# Nanobody substitutions against a DUF296 protein

The target is a DUF296 domain-containing protein from Fervidicoccus.

Target sequence: MSSATSMKVIKIPEGSIFPHELEKKIIELGLKGGLIVGIGGFESLELGILNPKTREYVVNTYKSTENLNLEGVSIIGNYFLRSDGKVATHIHISIAVDERTVVGGHLIRGKVRPFLELFLIEVGEDVRKAFSHRDVIK

Starting nanobody, numbered sequentially: QVQLVEYGGGSVQAGGYLRLSCVASGSTSSIYVMGWYRQAPGKERELVASITVNGITFYADSVKGRFTISRDNAKNTVYLQMNSLKPEDTAVYYCAAYVYGAGDVAYWGQGTQVTVSS

The two are predicted to dock like this:
Amino acid sequence: MSSATSMKVIKIPEGSIFPHELEKKIIELGLKGGLIVGIGGFESLELGILNPKTREYVVNTYKSTENLNLEGVSIIGNYFLRSDGKVATHIHISIAVDERTVVGGHLIRGKVRPFLELFLIEVGEDVRKAFSHRDVIK
Amino acid sequence: QVQLVEYGGGSVQAGGYLRLSCVASGSTSSIYVMGWYRQAPGKERELVASITVNGITFYADSVKGRFTISRDNAKNTVYLQMNSLKPEDTAVYYCAAYVYGAGDVAYWGQGTQVTVSS
């Protein structure tokens, strides 16, 4: 049974590319694997929905306007260091695109505005083992 | 865009040693992992060793204690010291690099042959 060993509080600043800046933080903090939970906003965001027939993502791009931001109402995922040191992230995001509409999907990349507020809940190497289908060759 | 060039391959008898190097050029500032993979005829490419920008090393079980990876950040170069070589180490050795934000995309060198005879 795996349990959390620590929790890190991370602010991702305006203008950052997500998940690039998160990967950088994971390496800097020496983290091995865990849970991502947070909220925040985006200037632009690319989200994918899996097509089960082709096994490819259908990617939609969302852009804010001068008057209306993209509001990340949930940012949830996991991270781990692969056996080769590459950071693997798997993140799904729900965003409010206006007062009535929430859309979501698999994170491809996004540009942060005004920031993201994330908690990284560290578990350790058991995350890589549990999700070994996303690791490098075993 | 990153280019990787491998050096140091060759033939050696079992029990011998070789040192590989891999020089990175181009947009190298975003590289956070460099390492070595190998592929023997009829087999899948497998991790040998890798090293992060912070100096954290990773090794396949089959090479632990025999191979050492190191990095010279000033030269954008990684080295693989291969000691106590076995015929099973015979393969094409490829340098690879990962950059922040590129997803699963890796940059690869052209490969260098290592042959260990008994």
């Amino acid at each position: 049974m795996s349990s959390a060993t620590s929790m890190k509080v991370i602010k991702i600043p305006e203008g950052s590319i997500f998940p690039h800046e998160l990967e950088k933080k994971i390496i800097e903090l020496g983290l091995k694997g865990g849970l991502i939970v947070g909220i925040g906003g985006f200037e632009s965001l690319e989200l994918g929905i899996l097509n089960p027939k082709t096994r490819e993502y259908v990617v939609n791009t969302y852009k804010s306007t001068e008057n209306l931001n993209l509001e990340g109402v949930s940012i949830i995922g996991n991270y781990f260091l692969r056996s080769d040191g590459k950071v693997a992230t798997h993140i799904h995001i729900s965003i409010a695109v206006d007062e009535r509409t929430v859309v979501g999907g698999h994170l491809i990349r996004g540009k942060v505005r005004p920031f993201l507020e994330l908690f990284l809940i560290e578990v350790g190497e058991d995350v890589r083992k549990a999700f070994s289908h996303r690791d490098v060759i075993k | 865009q990153v280019q990787l060039v491998e050096y140091g391959g060759g033939s050696v008898q079992a029990g011998g040693y070789l040192r590989l190097s891999c020089v990175a050029s181009g947009s190298t500032s975003s590289i956070y992992v460099m390492g070595w993979y190998r592929q023997a005829p009829g087999k899948e490419r497998e991790l040998v060793a890798s090293i992060t920008v912070n100096g954290i090393t990773f090794y396949a079980d089959s090479v632990k204690g025999r191979f050492t990876i190191s990095r010279d950040n000033a030269k954008n170069t990684v080295y693989l010291q291969m000691n106590s070589l076995k015929p099973e180490d015979t393969a094409v050795y490829y340098c690879a690099a990962y950059v922040y934000g590129a997803g699963d995309v890796a940059y690869w060198g052209q490969g260098t042959q290592v042959t260990v005879s008994s």

All structures and outcomes here come from computed predictions, not from measurements.

## Trial 1: Y32T/S50T/F58L

The starting nanobody is the first template. Its Tyr32 (CDR1) touches the target's Ile27, Lys86 and Val87, hydrogen-bonding to the Val87 backbone. In CDR2, Ser50 bonds to the backbone of target Asp84, and Phe58 covers Ser83 through Gly85.

The variant comes out far behind in the prediction. It cannot be placed reliably, perhaps because two aromatic surfaces are gone, though no substitution can be singled out.

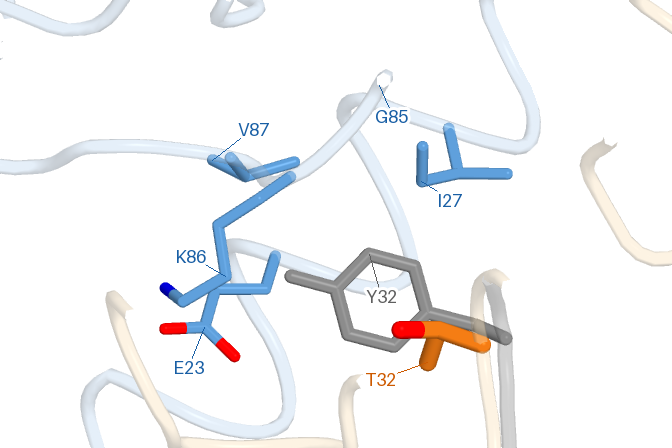
Y32T overlaid on the template's pose near target Ile27, Lys86 and Val87, with the old side chain gray, the new one orange and target residues blue. The close-ups each come from a single predicted structure, whose polar contacts are dashed; only those that persist from model to model count as bonds in the text.

## Trial 2: Y100F

Tyr100, in CDR3, lies against the target helix at His20, Glu23, Lys24 and Ile27.

Predicted binding is much weaker, and the pose becomes uncertain. Only a hydroxyl is removed, and the template's contacts do not explain so large an effect.

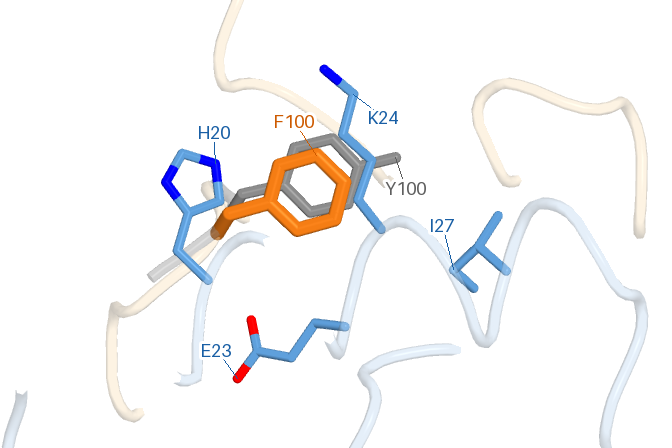
Y100F with target His20, Glu23, Lys24 and Ile27.

## Trial 3: V53I/G101S/A106E

Val53 (CDR2) grazes the target's Ile27. In CDR3, the Gly101 backbone hydrogen-bonds to target Glu23, while Ala106 has no stable partner.

This combination outperforms the template in silico and replaces it. Glu106 forms a salt bridge with target Lys86, Ile53 still grazes Ile27, and Ser101 brushes His20.

The pose also shifts. Nanobody Tyr32 gives up Lys86 and its Val87 bond for a hydrogen bond to Glu28, Asn54 reaches Gly30, and framework Tyr37 loses its bond to Asp84. The new charge pair may drive the gain, but its share is not isolated.

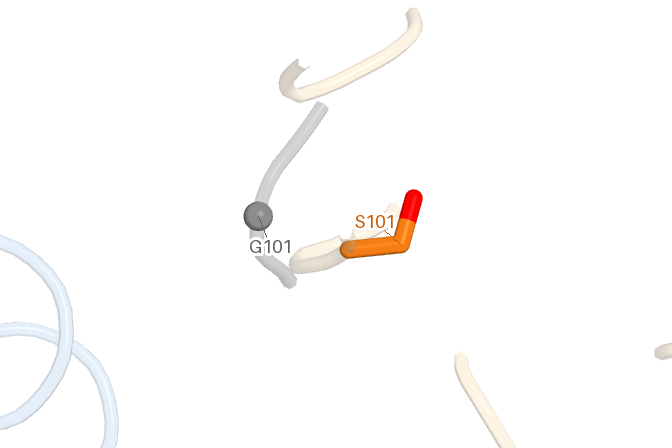
G101S, with the old binder overlaid on the new pose and no target residue near enough to draw.

## Trial 4: Y100F

In the new template, Tyr100 both lies along the target helix and hydrogen-bonds to the backbone of target Val87.

The variant underperforms in silico. Phe100 keeps the helix contacts but loses the hydrogen bond, suggesting that the hydroxyl is a useful link to the strand in this setting.

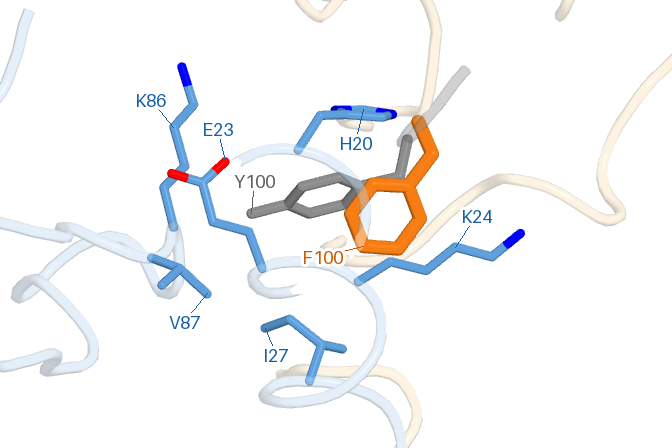
Y100F between target Val87 and the helix from His20 to Ile27.

## Trial 5: V33F/F58I/D104W

Val33 (CDR1) rests on the target's Gly85, and Phe58 spans its Leu81, Arg82, Ser83 and Arg128. Asp104 (CDR3) only skims target His20.

The prediction puts this variant far behind. Phe33 adds contact with Lys86, but Ile58 loses both arginines. Trp104 spreads over the helix and bonds to Glu23, while nanobody Tyr100 loses Glu23 and Ile27. The tryptophan may be crowding the tyrosine out, and the smaller residue at 58 may add to the cost.

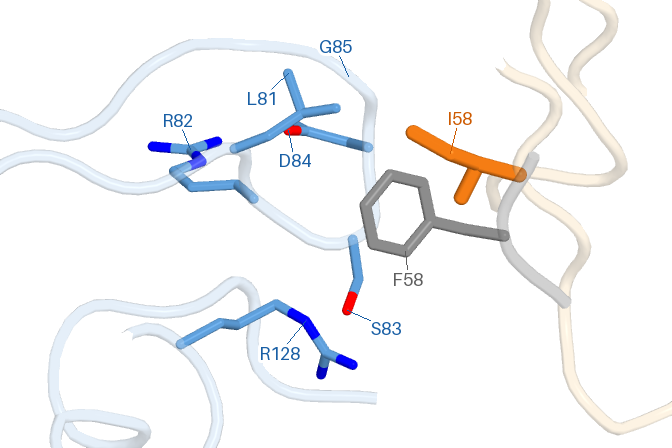
F58I beside target Leu81 through Gly85 and Arg128.

## Trial 6: N54Y/S101Y/D104H

Asn54 (CDR2) sits against the target's Gly30 loop. Ser101 and Asp104 each touch target His20 lightly.

Predicted binding is far weaker, with no dependable placement. All three side chains become rings, which may be too much bulk for these positions together.

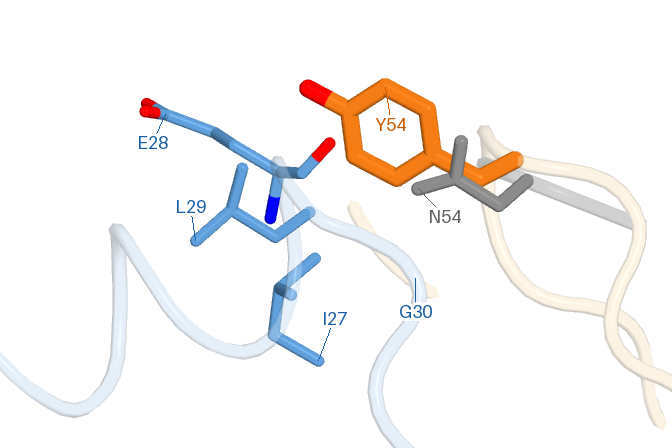
N54Y near target Ile27 through Gly30.

## Trial 7: S50Y/I56V/Y100D

Ser50 touches the target's Asp84 and bonds to its Ser83 backbone. Ile56 (CDR2) contacts target Gly30, Lys32 and Leu81, and Tyr100 links the helix to Val87.

In silico, the variant underperforms badly and finds no convincing pose. Tyr50 may be too large for the Asp84 loop, Val56 offers less nonpolar surface, and Asp100 swaps a ring for negative charge near target Glu23. Any of these could contribute.

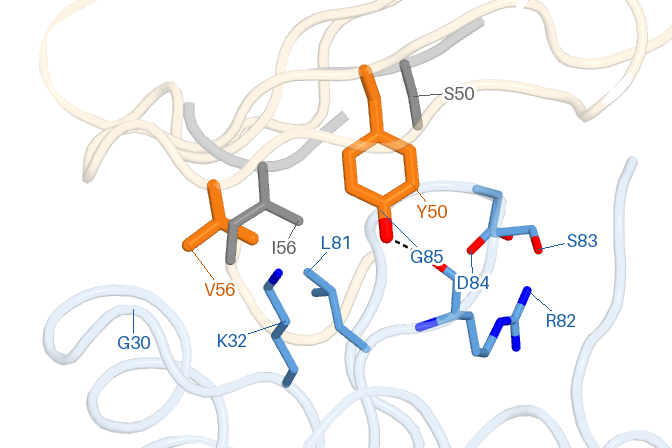
S50Y and I56V with target Gly30, Lys32 and Leu81 through Gly85.

## Trial 8: Y98W

Tyr98, in CDR3, leans against the target's Lys86.

Tryptophan comes out behind in the prediction. It keeps the lysine contact, but nanobody Asp104 now lies close to target Glu23. The larger ring may nudge CDR3 into this repulsive pairing.

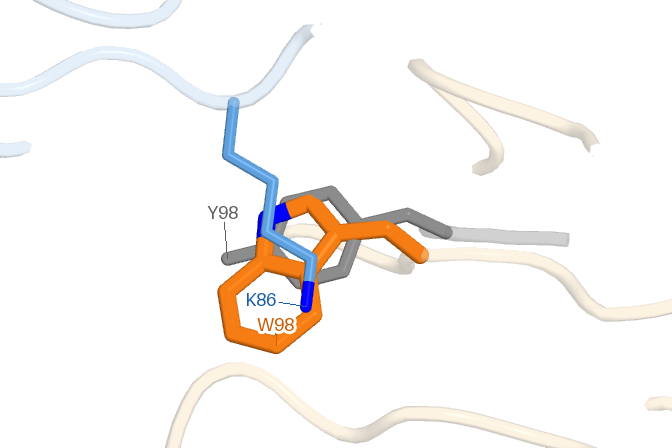
Y98W beside target Lys86.

## Trial 9: Y32N/F58M/Y100H

Tyr32 touches the target's Ile27 and hydrogen-bonds to its Glu28. Phe58 covers the target patch around Leu81 and Arg128, and Tyr100 joins the helix to Val87.

Predicted binding is much weaker, and the complex has no trustworthy pose. Losing three broad rings at once probably removes too much contact surface.

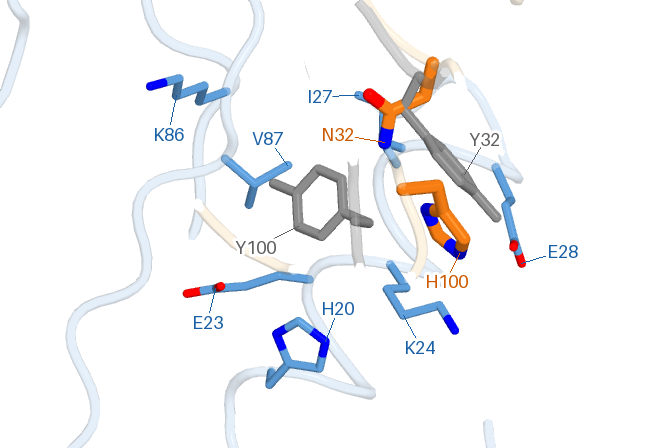
Y100H and Y32N overlaid on the template's pose, near target Glu23, Ile27, Glu28 and Val87.

## Trial 10: S50P

Ser50 lies against the target's Asp84 and donates a hydrogen bond to the backbone of its Ser83.

Predicted binding is stronger, and this variant becomes the template. Pro50 keeps the Asp84 contact without the hydrogen bond. Its compact, rigid ring may fit the loop more snugly or steady the base of CDR2, although the contacts alone do not explain the gain.

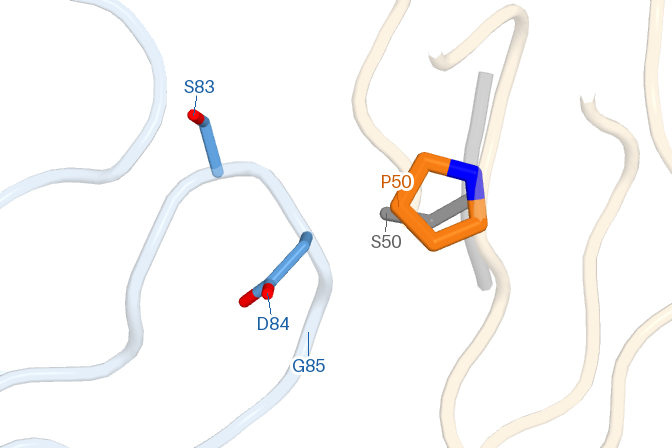
S50P beside target Ser83, Asp84 and Gly85.

## Trial 11: P50S/Y98F/Y100F

Pro50 meets the target's Asp84, and Tyr98 its Lys86. Tyr100 touches target Glu23, Lys24 and Ile27 and bonds to the Val87 backbone.

The variant underperforms the template in silico. Ser50 regains its Ser83 bond and Phe98 stays on Lys86, but Phe100 cannot bond to Val87, and nanobody Thr52 loses Gly85. Serine at 50 and phenylalanine at 100 were each less favorable alone, so both may contribute.

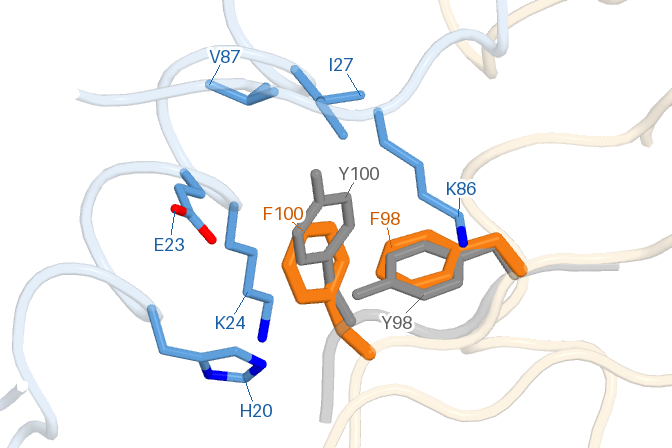
Y100F and Y98F with the target helix, Lys86 and Val87.

## Trial 12: P50S/Y100F/A102V

Pro50 and Tyr100 have the same partners as before, and Ala102 (CDR3) brushes the target's His20.

This combination falls far behind in the prediction. The Val87 bond and nanobody Thr52's contact with Gly85 disappear again, and Val102 has no lasting partner. The contacts do not show why the drop exceeds that of trial 11.

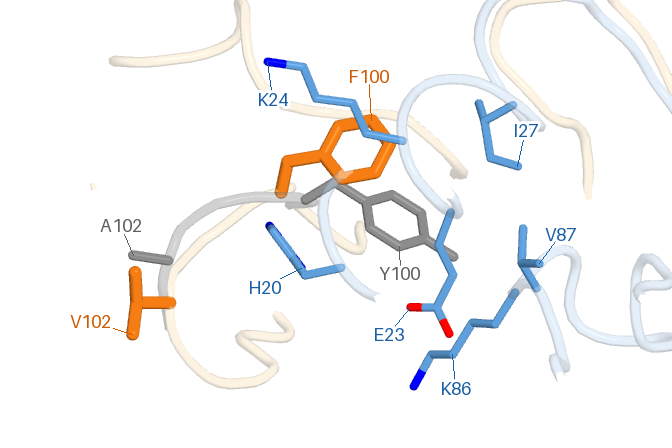
Y100F and A102V with the target's His20 to Ile27 helix, Lys86 and Val87.

## Trial 13: A102V

Here the only residue replaced is Ala102, with its slight contact to target His20.

Predicted binding is essentially unchanged, so the template stays. Val102 also just brushes His20, and nanobody Asn54 gains a bond to the Gly30 backbone. Valine alone therefore does not account for the loss in trial 12.

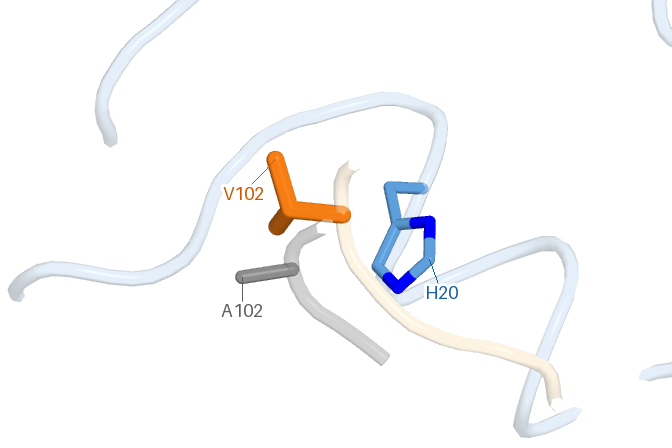
A102V near target His20.

## Trial 14: Y98F

Tyr98 rests on the target's Lys86 without hydrogen-bonding to it.

The variant ties with the template in silico and is not carried forward. Phe98 makes the same contact, suggesting that the ring is sufficient and the hydroxyl dispensable.

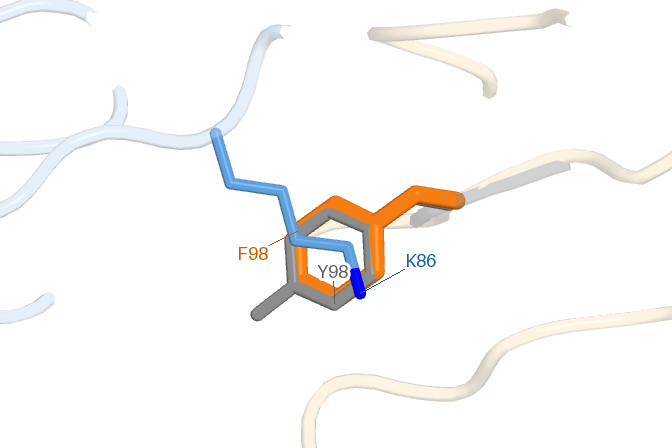
Y98F against target Lys86.

## Trial 15: Y98F/A102V/G103D

Tyr98 contacts the target's Lys86 and Ala102 grazes its His20. Gly103 (CDR3) has no consistent target partner.

The prediction comes out about level, leaving the template in place. Phe98 and Val102 preserve those contacts, and Asp103 finds none. The tip of CDR3 seems peripheral enough to accept an extra charge.

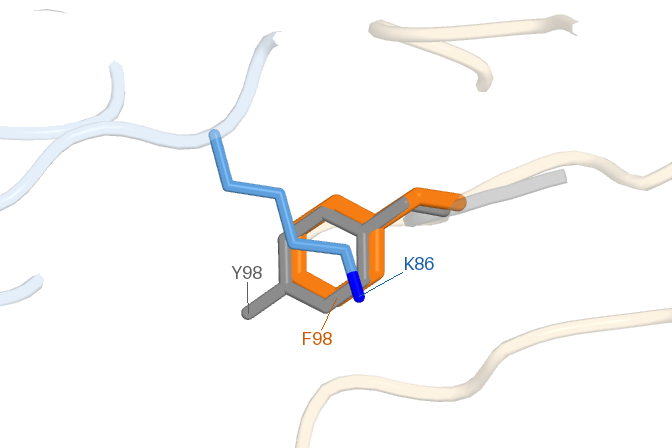
Y98F with target Lys86.

## Trial 16: E106D

Glu106 forms a salt bridge with the target's Lys86.

Predicted binding barely moves, and Glu106 is retained. The shorter Asp106 still makes the bridge, while nanobody Asn54 picks up a bond to the Gly30 backbone. The flexible lysine can probably accommodate either acid.

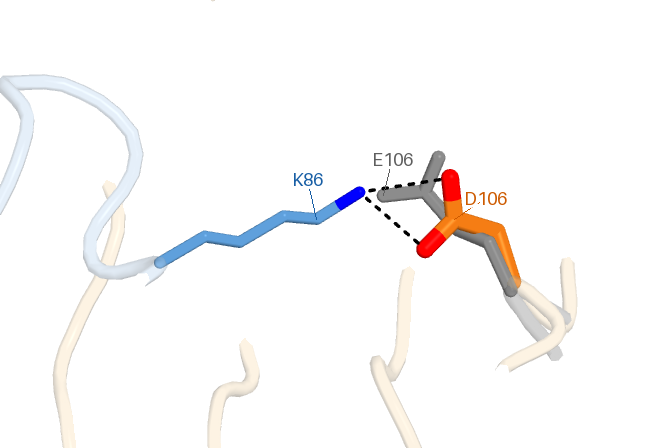
E106D with target Lys86.

## Trial 17: Y98F/Y100F/D104G

Tyr98 lies on the target's Lys86, Tyr100 links its helix to Val87, and Asp104 now hydrogen-bonds to its His20.

The variant performs about as well as the template in silico and is not adopted. Both phenylalanines keep their ring contacts, but the bonds to Val87 and His20 are lost. Since Y100F alone was costly, something may compensate, perhaps glycine's flexibility or the removal of an acid near target Glu23. The Val87 bond is evidently not required in every context.

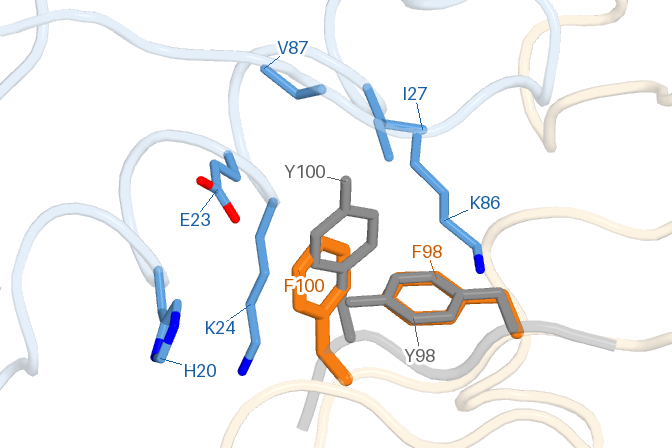
Y100F and Y98F near target Glu23, Lys24, Ile27, Lys86 and Val87.

## The resulting design

The best design is the template from trial 10, carrying S50P/V53I/G101S/A106E. It comes out far ahead of the starting nanobody in the prediction, with a confidently modelled interface.

Final sequence: QVQLVEYGGGSVQAGGYLRLSCVASGSTSSIYVMGWYRQAPGKERELVAPITINGITFYADSVKGRFTISRDNAKNTVYLQMNSLKPEDTAVYYCAAYVYSAGDVEYWGQGTQVTVSS

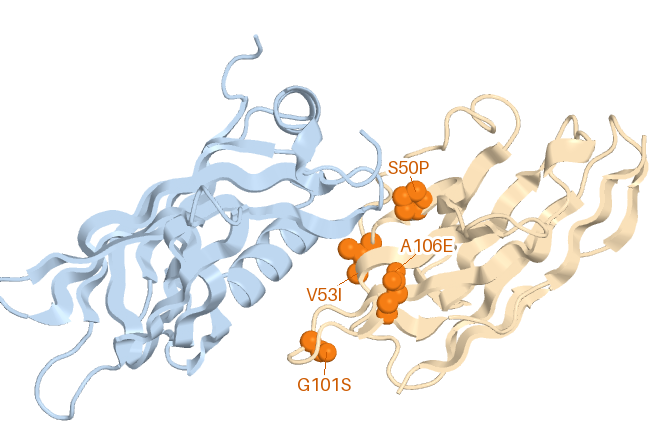
The final complex, with the target pale blue, the binder pale orange and side chains that differ from the start as orange spheres.

## What this target wants from a binder

On the target helix, the predictions favor aromatic cover: nanobody Tyr100 across Glu23, Lys24 and Ile27, and Tyr32 across Lys24, Ile27 and Glu28. Tyrosine is the safer choice at 100, where it also bonds to the Val87 backbone. Phenylalanine held level only alongside Y98F/D104G.

At target Lys86, they favor a single ring at nanobody position 98, tyrosine or phenylalanine, and an acid of either length at 106. Against target Asp84, proline at 50 is preferred to serine. Nanobody Ile56 and Phe58 cover the patch around target Leu81, though neither was tested alone. Positions 102 and 103 tolerate modest changes.

The predictions argue against tryptophan at 98 and against pushing an acid toward target Glu23. They also disfavor the combinations that removed the rings at 32 or 58 or added bulk at 33, 50, 54, 101 or 104, although the individual costs remain unresolved.